Researcher: The target is a TF-B3 domain-containing protein from Malvoideae.

Target sequence: MSMISKQLTKSDIEKSLLMPTDSFGTFPVPFEGDPFFNVTAVDGTGKAWDFPCFVQPSEGIVSVGWLRFLSGKDVRAGDTVFLHRKPMDDGGGDLTASAKLKIEVKRKIRLMGEDIWAVLQ

Starting nanobody, numbered sequentially along the chain: EVQLLESGGGLVQPGGSLRLSCAASGFTISDYTMSWVRQAPGKGPEWVSGMFGIEDIPYYADSVKGRFTISRDNSKNTLYLQMNSLRAEDTAVYYCARNLYRNGFSPGEIDYRGQGTLVTVSS

Predicted complex (target, then binder):
């Protein structure tokens, strides 16, 4: 199981989450002339979320529309998003394969002299 | 029932401007990614511009960057495309589309478009 993390910027929480194009592993190849795709991820409570994504291949960036997910979670710049994916052994095969992801946002806090991760739900 | 109704097309000279509208009913446009797609005679469809739903972030094809502006009015449930500096190659039927995800469809997503509005740019 692969895990990818990113420390969030102010832009990530106010606009869209910017990720490198290879962040999702077996990333769906964009249809020619159609740069949008959708990624489904499950949060720590088991709720499924659909995230619209925009691919800009010339910049190597995927923009992820996730403000609905952030609503009510008190996420701040400096918090960290964690993505857990289960890549298929052969890379997922064709364009009909869906990505399977778990998403959590966590904050590092100091408790009794130790750093621990608190999940923002 | 989901409906998308495009309007605002017409005949215009090169360098001119048009404003397209897409009135949506049966759903709230701010909940969805919305796009403008065009189809020139004898060609396949071409994505032109899109906007994330709640994020309200615009995106453009390279061929229209700097000339076209996508926007929306949530109180009217309407998507717009302001087209400036029009060229002959912009001649096409323009369609408003909801959630056009050909490379990453999620289960249960629905892809809708209207009947289109014709834009003709002719010298």

Modeller: All structures and binding effects discussed here are computed, and none is measured.

Researcher: What happens with F52Q and G104E in the binder?

Modeller: Predicted affinity is far lower, so the starting design remains the incumbent. Its F52, in CDR2, lies against the target's F36, P52, C53, F54, S63 and G65, while G104, in CDR3, shares a backbone hydrogen bond with target N38. Glutamine probably suits that largely nonpolar patch poorly, but the candidate cannot be placed reliably, and either substitution could contribute.

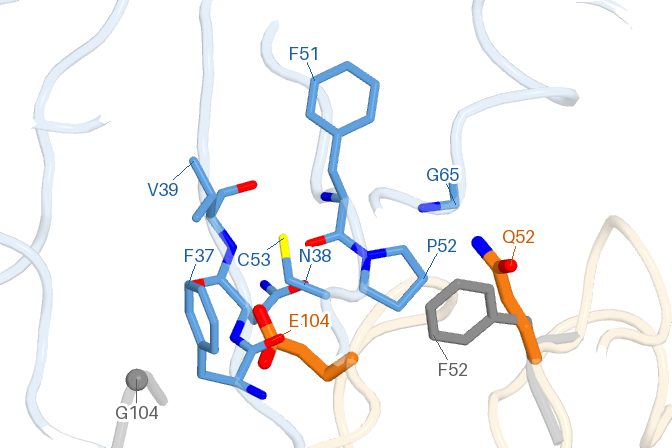
F52Q and G104E laid onto the earlier pose near target N38, P52 and C53, with old side chains gray, new ones orange and target residues blue. Throughout, dashed lines are the polar contacts of just the one model drawn; the text goes by what most predictions agree on, which may be fewer bonds.

Researcher: And T33Y on its own?

Modeller: It is expected to hurt and is not kept. The binder's T33, in CDR1, rests against target F36. Tyrosine may be too bulky for that space, though no dependable pose emerges to confirm it.

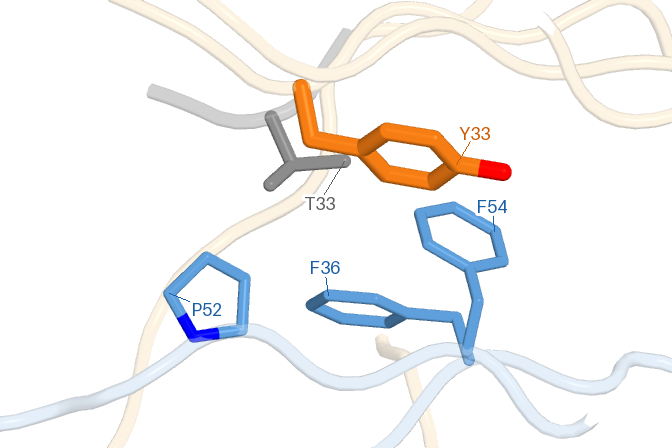
T33Y with target F36, P52 and F54.

Researcher: What does Y101D do?

Modeller: Predicted affinity is about the same, and the incumbent stays. In CDR3, Y101 leans on target F36, F37 and N38, whereas aspartate only grazes N38 and D50. Meanwhile, the backbones of binder L100 and G104 gain hydrogen bonds to target N38 and T40, respectively, and binder P107 meets target F37. These gains may offset the loss of the ring.

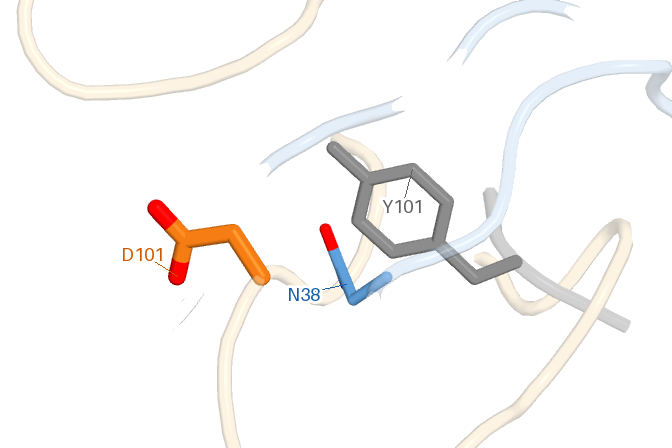
Y101D beside target N38, with the old binder laid onto the new pose.

Researcher: How about T33M, E55Y and G104H together?

Modeller: That candidate is much less likely to bind, by the model, and is set aside. The binder's E55, in CDR2, sits against target G65 and L67 and hydrogen-bonds to the backbone of W66 and L67. Tyrosine may be unable to replace its carboxylate there. However, the binder positions facing target F36 and N38 change too, and without a trustworthy pose the cause stays open.

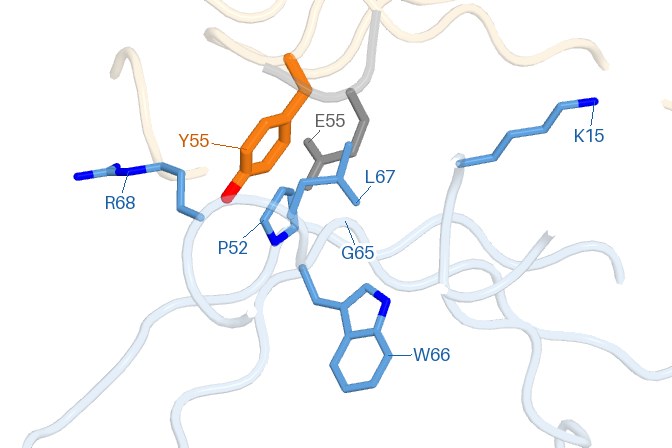
E55Y with target G65, W66, L67 and R68.

Researcher: What about N99Y?

Modeller: Predicted affinity is far higher, and this candidate becomes the incumbent. N99, in CDR3, has no lasting contact with the target. Tyrosine reaches target D34 and F36, packing against both and hydrogen-bonding to D34. A ring tipped with a hydroxyl seems well matched to an aromatic residue beside an acid.

Further along the loop, the backbone of binder G104 bonds to target T40, binder F105 meets target V39, and binder S106 pairs backbones with target N38. The tyrosine may therefore also help settle CDR3 along that target strand.

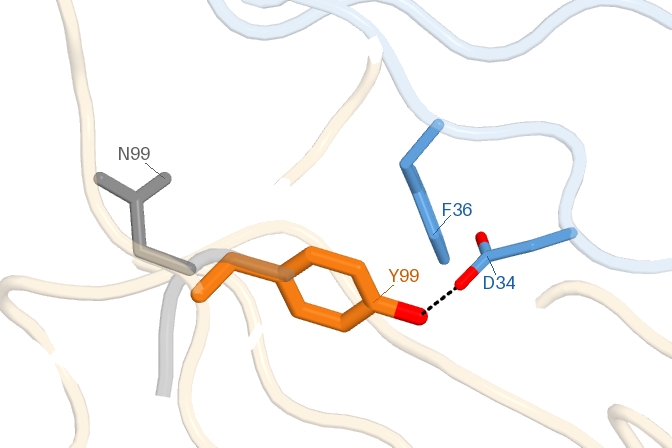
N99Y with target D34 and F36.

Researcher: With Y99 in place, how do E55F and L100T fare?

Modeller: They are expected to hurt badly, and neither is kept. In the incumbent, E55 bonds to the backbone of target W66 and L67, and the backbone of CDR3 residue L100 bonds to target N38. Phenylalanine's side chain cannot make glutamate's hydrogen bonds, a plausible cost, but the candidate's position on the target is too uncertain to check.

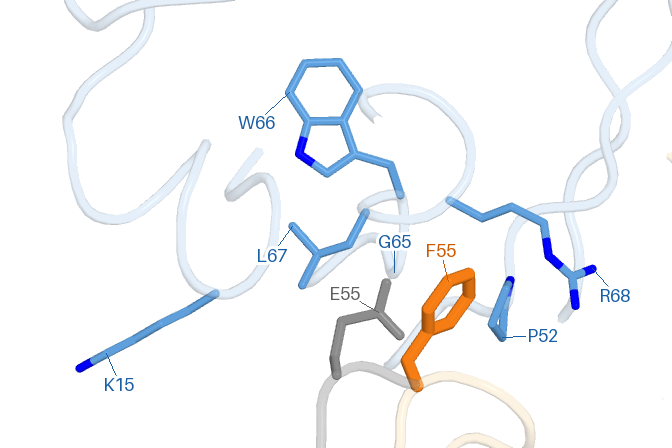
E55F with target G65, W66, L67 and R68.

Researcher: And S35D with N103F?

Modeller: Predicted affinity is lower, so the incumbent holds. The binder's S35, in CDR1, just brushes target F36. Aspartate packs against it but brings a negative charge close to target D34. Binder Y99 trades its bond to D34 for one to the backbone of target F36, and binder G108 loses its backbone pairing with that same residue. Position 103 in CDR3 makes only glancing contact before and after, so charge repulsion is the likelier explanation, though it is not isolated.

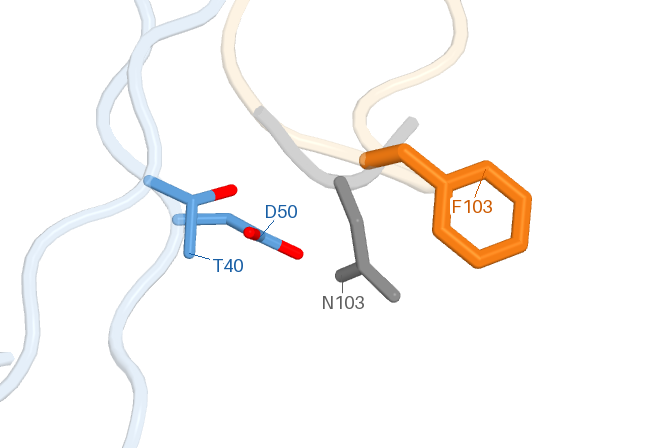
N103F with target T40 and D50.

Researcher: What comes of F52W and I54L?

Modeller: The candidate is less likely to bind, by the model, and is dropped. Tryptophan keeps the phenylalanine's partners and adds target S16. Nearby in CDR2, I54 touches target L67 and R68, but leucine retains only R68. Binder I57 loses target S16, and binder G108 loses its backbone bond, although the framework gains contact with target F31. The new shapes may shift the binder enough to spoil the surrounding fit.

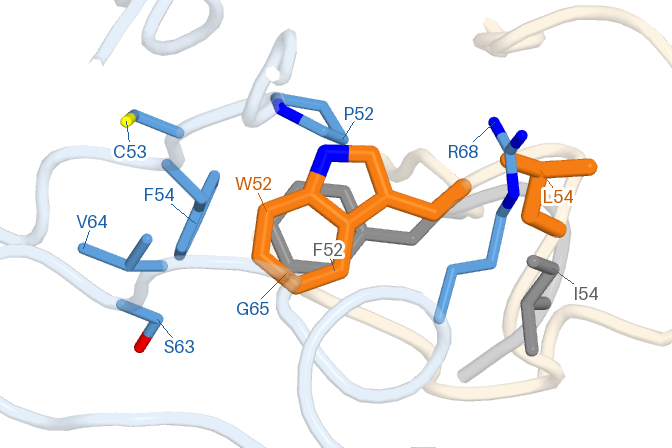
F52W and I54L with target P52, F54, S63, G65 and R68.

Researcher: How does the model treat L100T with G104L?

Modeller: It predicts little change in affinity, and the incumbent is retained. Threonine preserves the bond from binder position 100 to target N38, which uses the binder's backbone. Leucine at 104 exchanges glycine's hydrogen bonds to target T40 for packing against it. Elsewhere, framework contacts with target F31 appear while some with S16, S63 and V39 go, perhaps balancing out. That L100T is tolerated here points toward E55F as the problem in their earlier pairing.

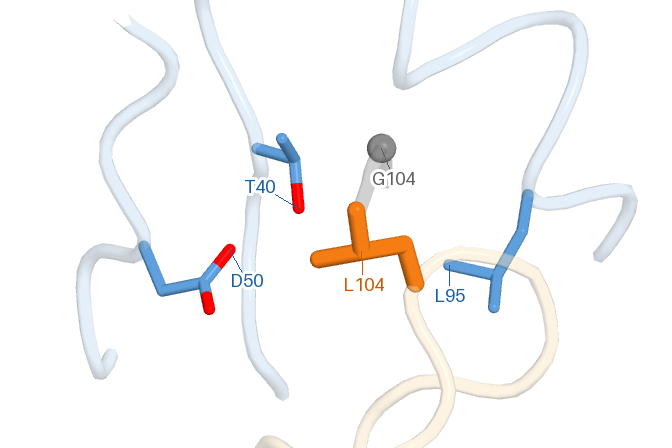
G104L near target T40, D50 and L95, with the old binder laid onto the new pose.

Researcher: What about F52D and Y101I?

Modeller: Predicted affinity is much lower, and both are discarded. Of the broad patch under binder F52, aspartate reaches only target P52. Isoleucine at 101 keeps target N38 but loses P52, and binder W47 and Y59 both come away from target F36. A small, charged side chain probably leaves this hydrophobic surface poorly covered and is costly to bury.

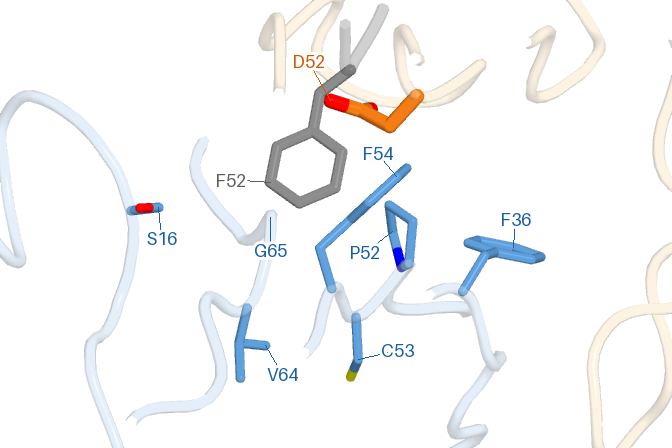
F52D with target F36, P52, C53, F54 and G65.

Researcher: And the combination of F52Y, G104A and G108V?

Modeller: It is expected to hurt greatly, leaving the incumbent in place. Tyrosine at 52 holds target F36, P52 and G65 but loses C53, F54, S63 and V64. Alanine at 104 still bonds to target T40. Valine at 108 touches target P30 and F37 instead of pairing backbones with F36, and binder S106 loses its pairing with target N38. The added hydroxyl may fit badly, and valine may push CDR3 off the strand, but their effects cannot be separated.

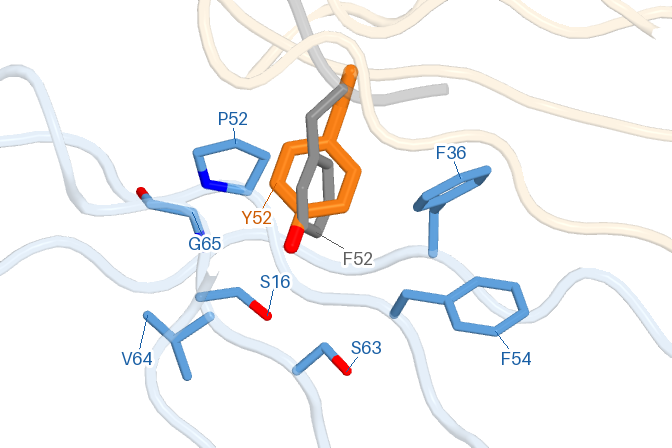
F52Y with target F36, P52, F54, S63 and G65.

Researcher: What do F52D, N103S and G104D give?

Modeller: A candidate far less likely to bind, by the model, which is not carried forward. No reliable pose is available to show its contacts. The incumbent's N103 hardly touches the target, so losing the F52 ring or disturbing the bonds from G104 to target T40 seems more consequential.

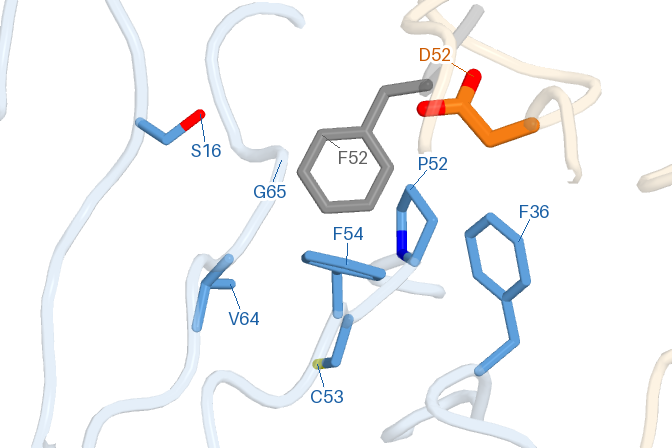
F52D amid target S16, F36, P52, F54 and V64.

Researcher: How about E55D and Y59W, both in CDR2?

Modeller: Predicted affinity is lower, so neither stays. Aspartate still touches target L67 but loses G65 and the bonds to the backbone of W66 and L67. Since it has glutamate's charge on a shorter chain, reach may matter. Tryptophan meets the same target residues as tyrosine, F36, F54 and S63, yet could crowd its neighbours: binder F52 loses target S63 and V64.

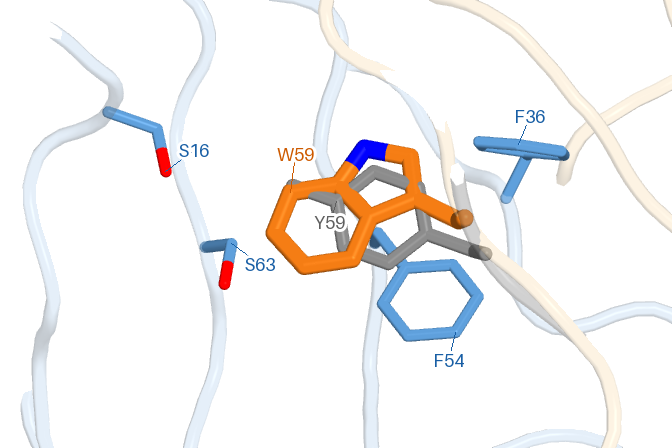
Y59W with target S16, F36, F54 and S63.

Researcher: And I54T with E55R?

Modeller: The pair is expected to hurt, and the incumbent stands. Threonine only skims target L67 and R68, where isoleucine sits snugly. Arginine keeps contact with target L67 but lacks glutamate's bonds to the target backbone. This spot at the start of a target helix probably prefers a hydrogen-bond acceptor, and target R68 may disfavor another positive charge nearby.

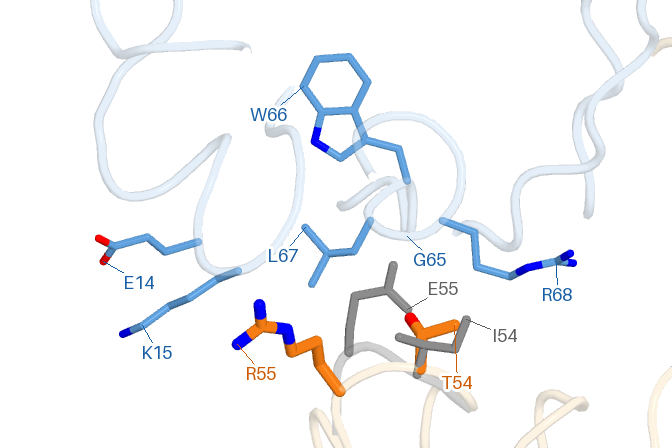
E55R and I54T with target K15, W66, L67 and R68.

Researcher: What happens with I57E and N103S?

Modeller: This candidate is more likely to bind, by the model, and takes over as the incumbent. In CDR2, I57 simply rests on target K15 and S16. Glutamate stays against K15 and hydrogen-bonds to both the backbone and side chain of S16, and its charge may complement the lysine. Serine at 103 remains as peripheral as asparagine, while binder F105 gains target A99. The contacts point to I57E, although it is never assessed alone.

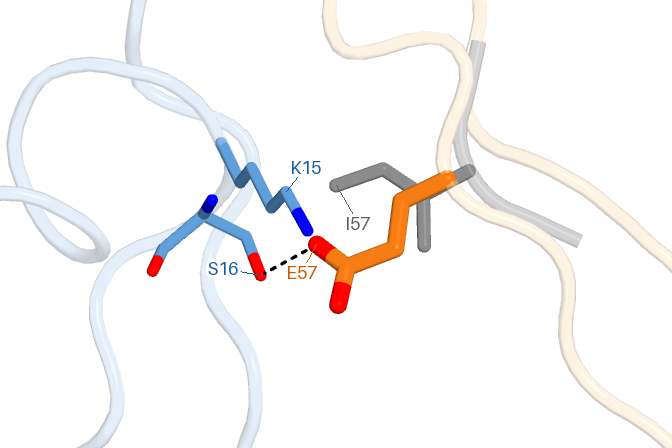
I57E with target K15 and S16.

Researcher: From there, what do S103Y, P107Y and E109T do in CDR3?

Modeller: Predicted affinity is higher, and all three are kept. Tyrosine at 103 settles against target T40, which serine scarcely reaches. Tyrosine at 107 meets target F31, as proline does, possibly with a better aromatic fit. Position 109 has no steady target contact either way, and binder F105 loses target F27 and A99. The contacts explain the gain only partly, and no single substitution can take the credit.

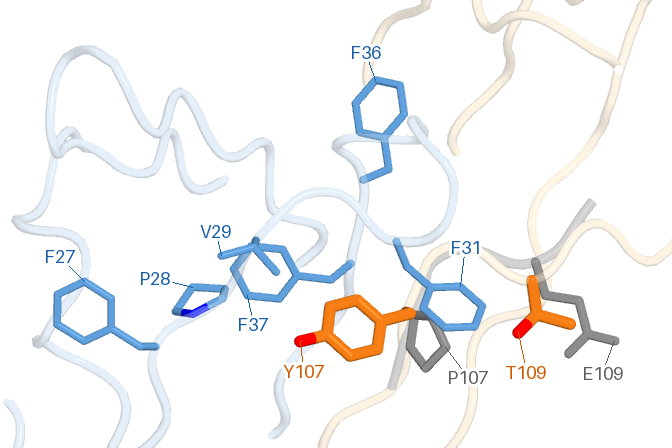
P107Y and E109T with target F27, P28, F31, F36 and F37.

Researcher: Which design ranks highest overall?

Modeller: This incumbent, carrying I57E, N99Y, N103Y, P107Y and E109T relative to the start. Its predicted affinity is far higher than the starting design's, and its interface is modelled with confidence.

Final sequence: EVQLLESGGGLVQPGGSLRLSCAASGFTISDYTMSWVRQAPGKGPEWVSGMFGIEDEPYYADSVKGRFTISRDNSKNTLYLQMNSLRAEDTAVYYCARYLYRYGFSYGTIDYRGQGTLVTVSS

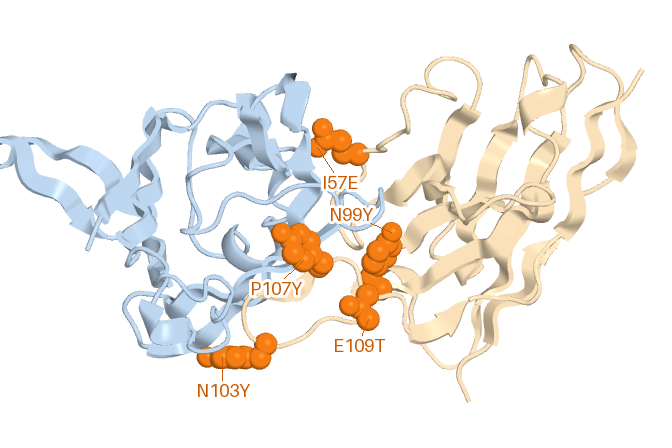
The final complex, with the target pale blue, the binder pale orange and side chains that differ from the start as orange spheres.

Researcher: So what does this target want from a binder?

Modeller: The predictions favor aromatic cover around target F36 and F54, supplied by binder W47, F52 and Y59, with a small T33 alongside. Tyrosine at 99, reaching target D34 and F36, has the clearest individual support. In CDR2, they also favor isoleucine at 54 against target L67 and R68, glutamate at 55 for the backbone of target W66 and L67, and glutamate at 57 for target S16. In CDR3, G104, S106 and G108 pair backbones with target T40, N38 and F36, while rings at binder positions 103, 105 and 107 add packing.

They disfavor tyrosine at binder position 33 and, judging from combined substitutions, an acid near target D34 or valine at binder position 108. Every candidate that replaces binder F52 or E55, even conservatively, has lower predicted affinity, though each carries other changes too.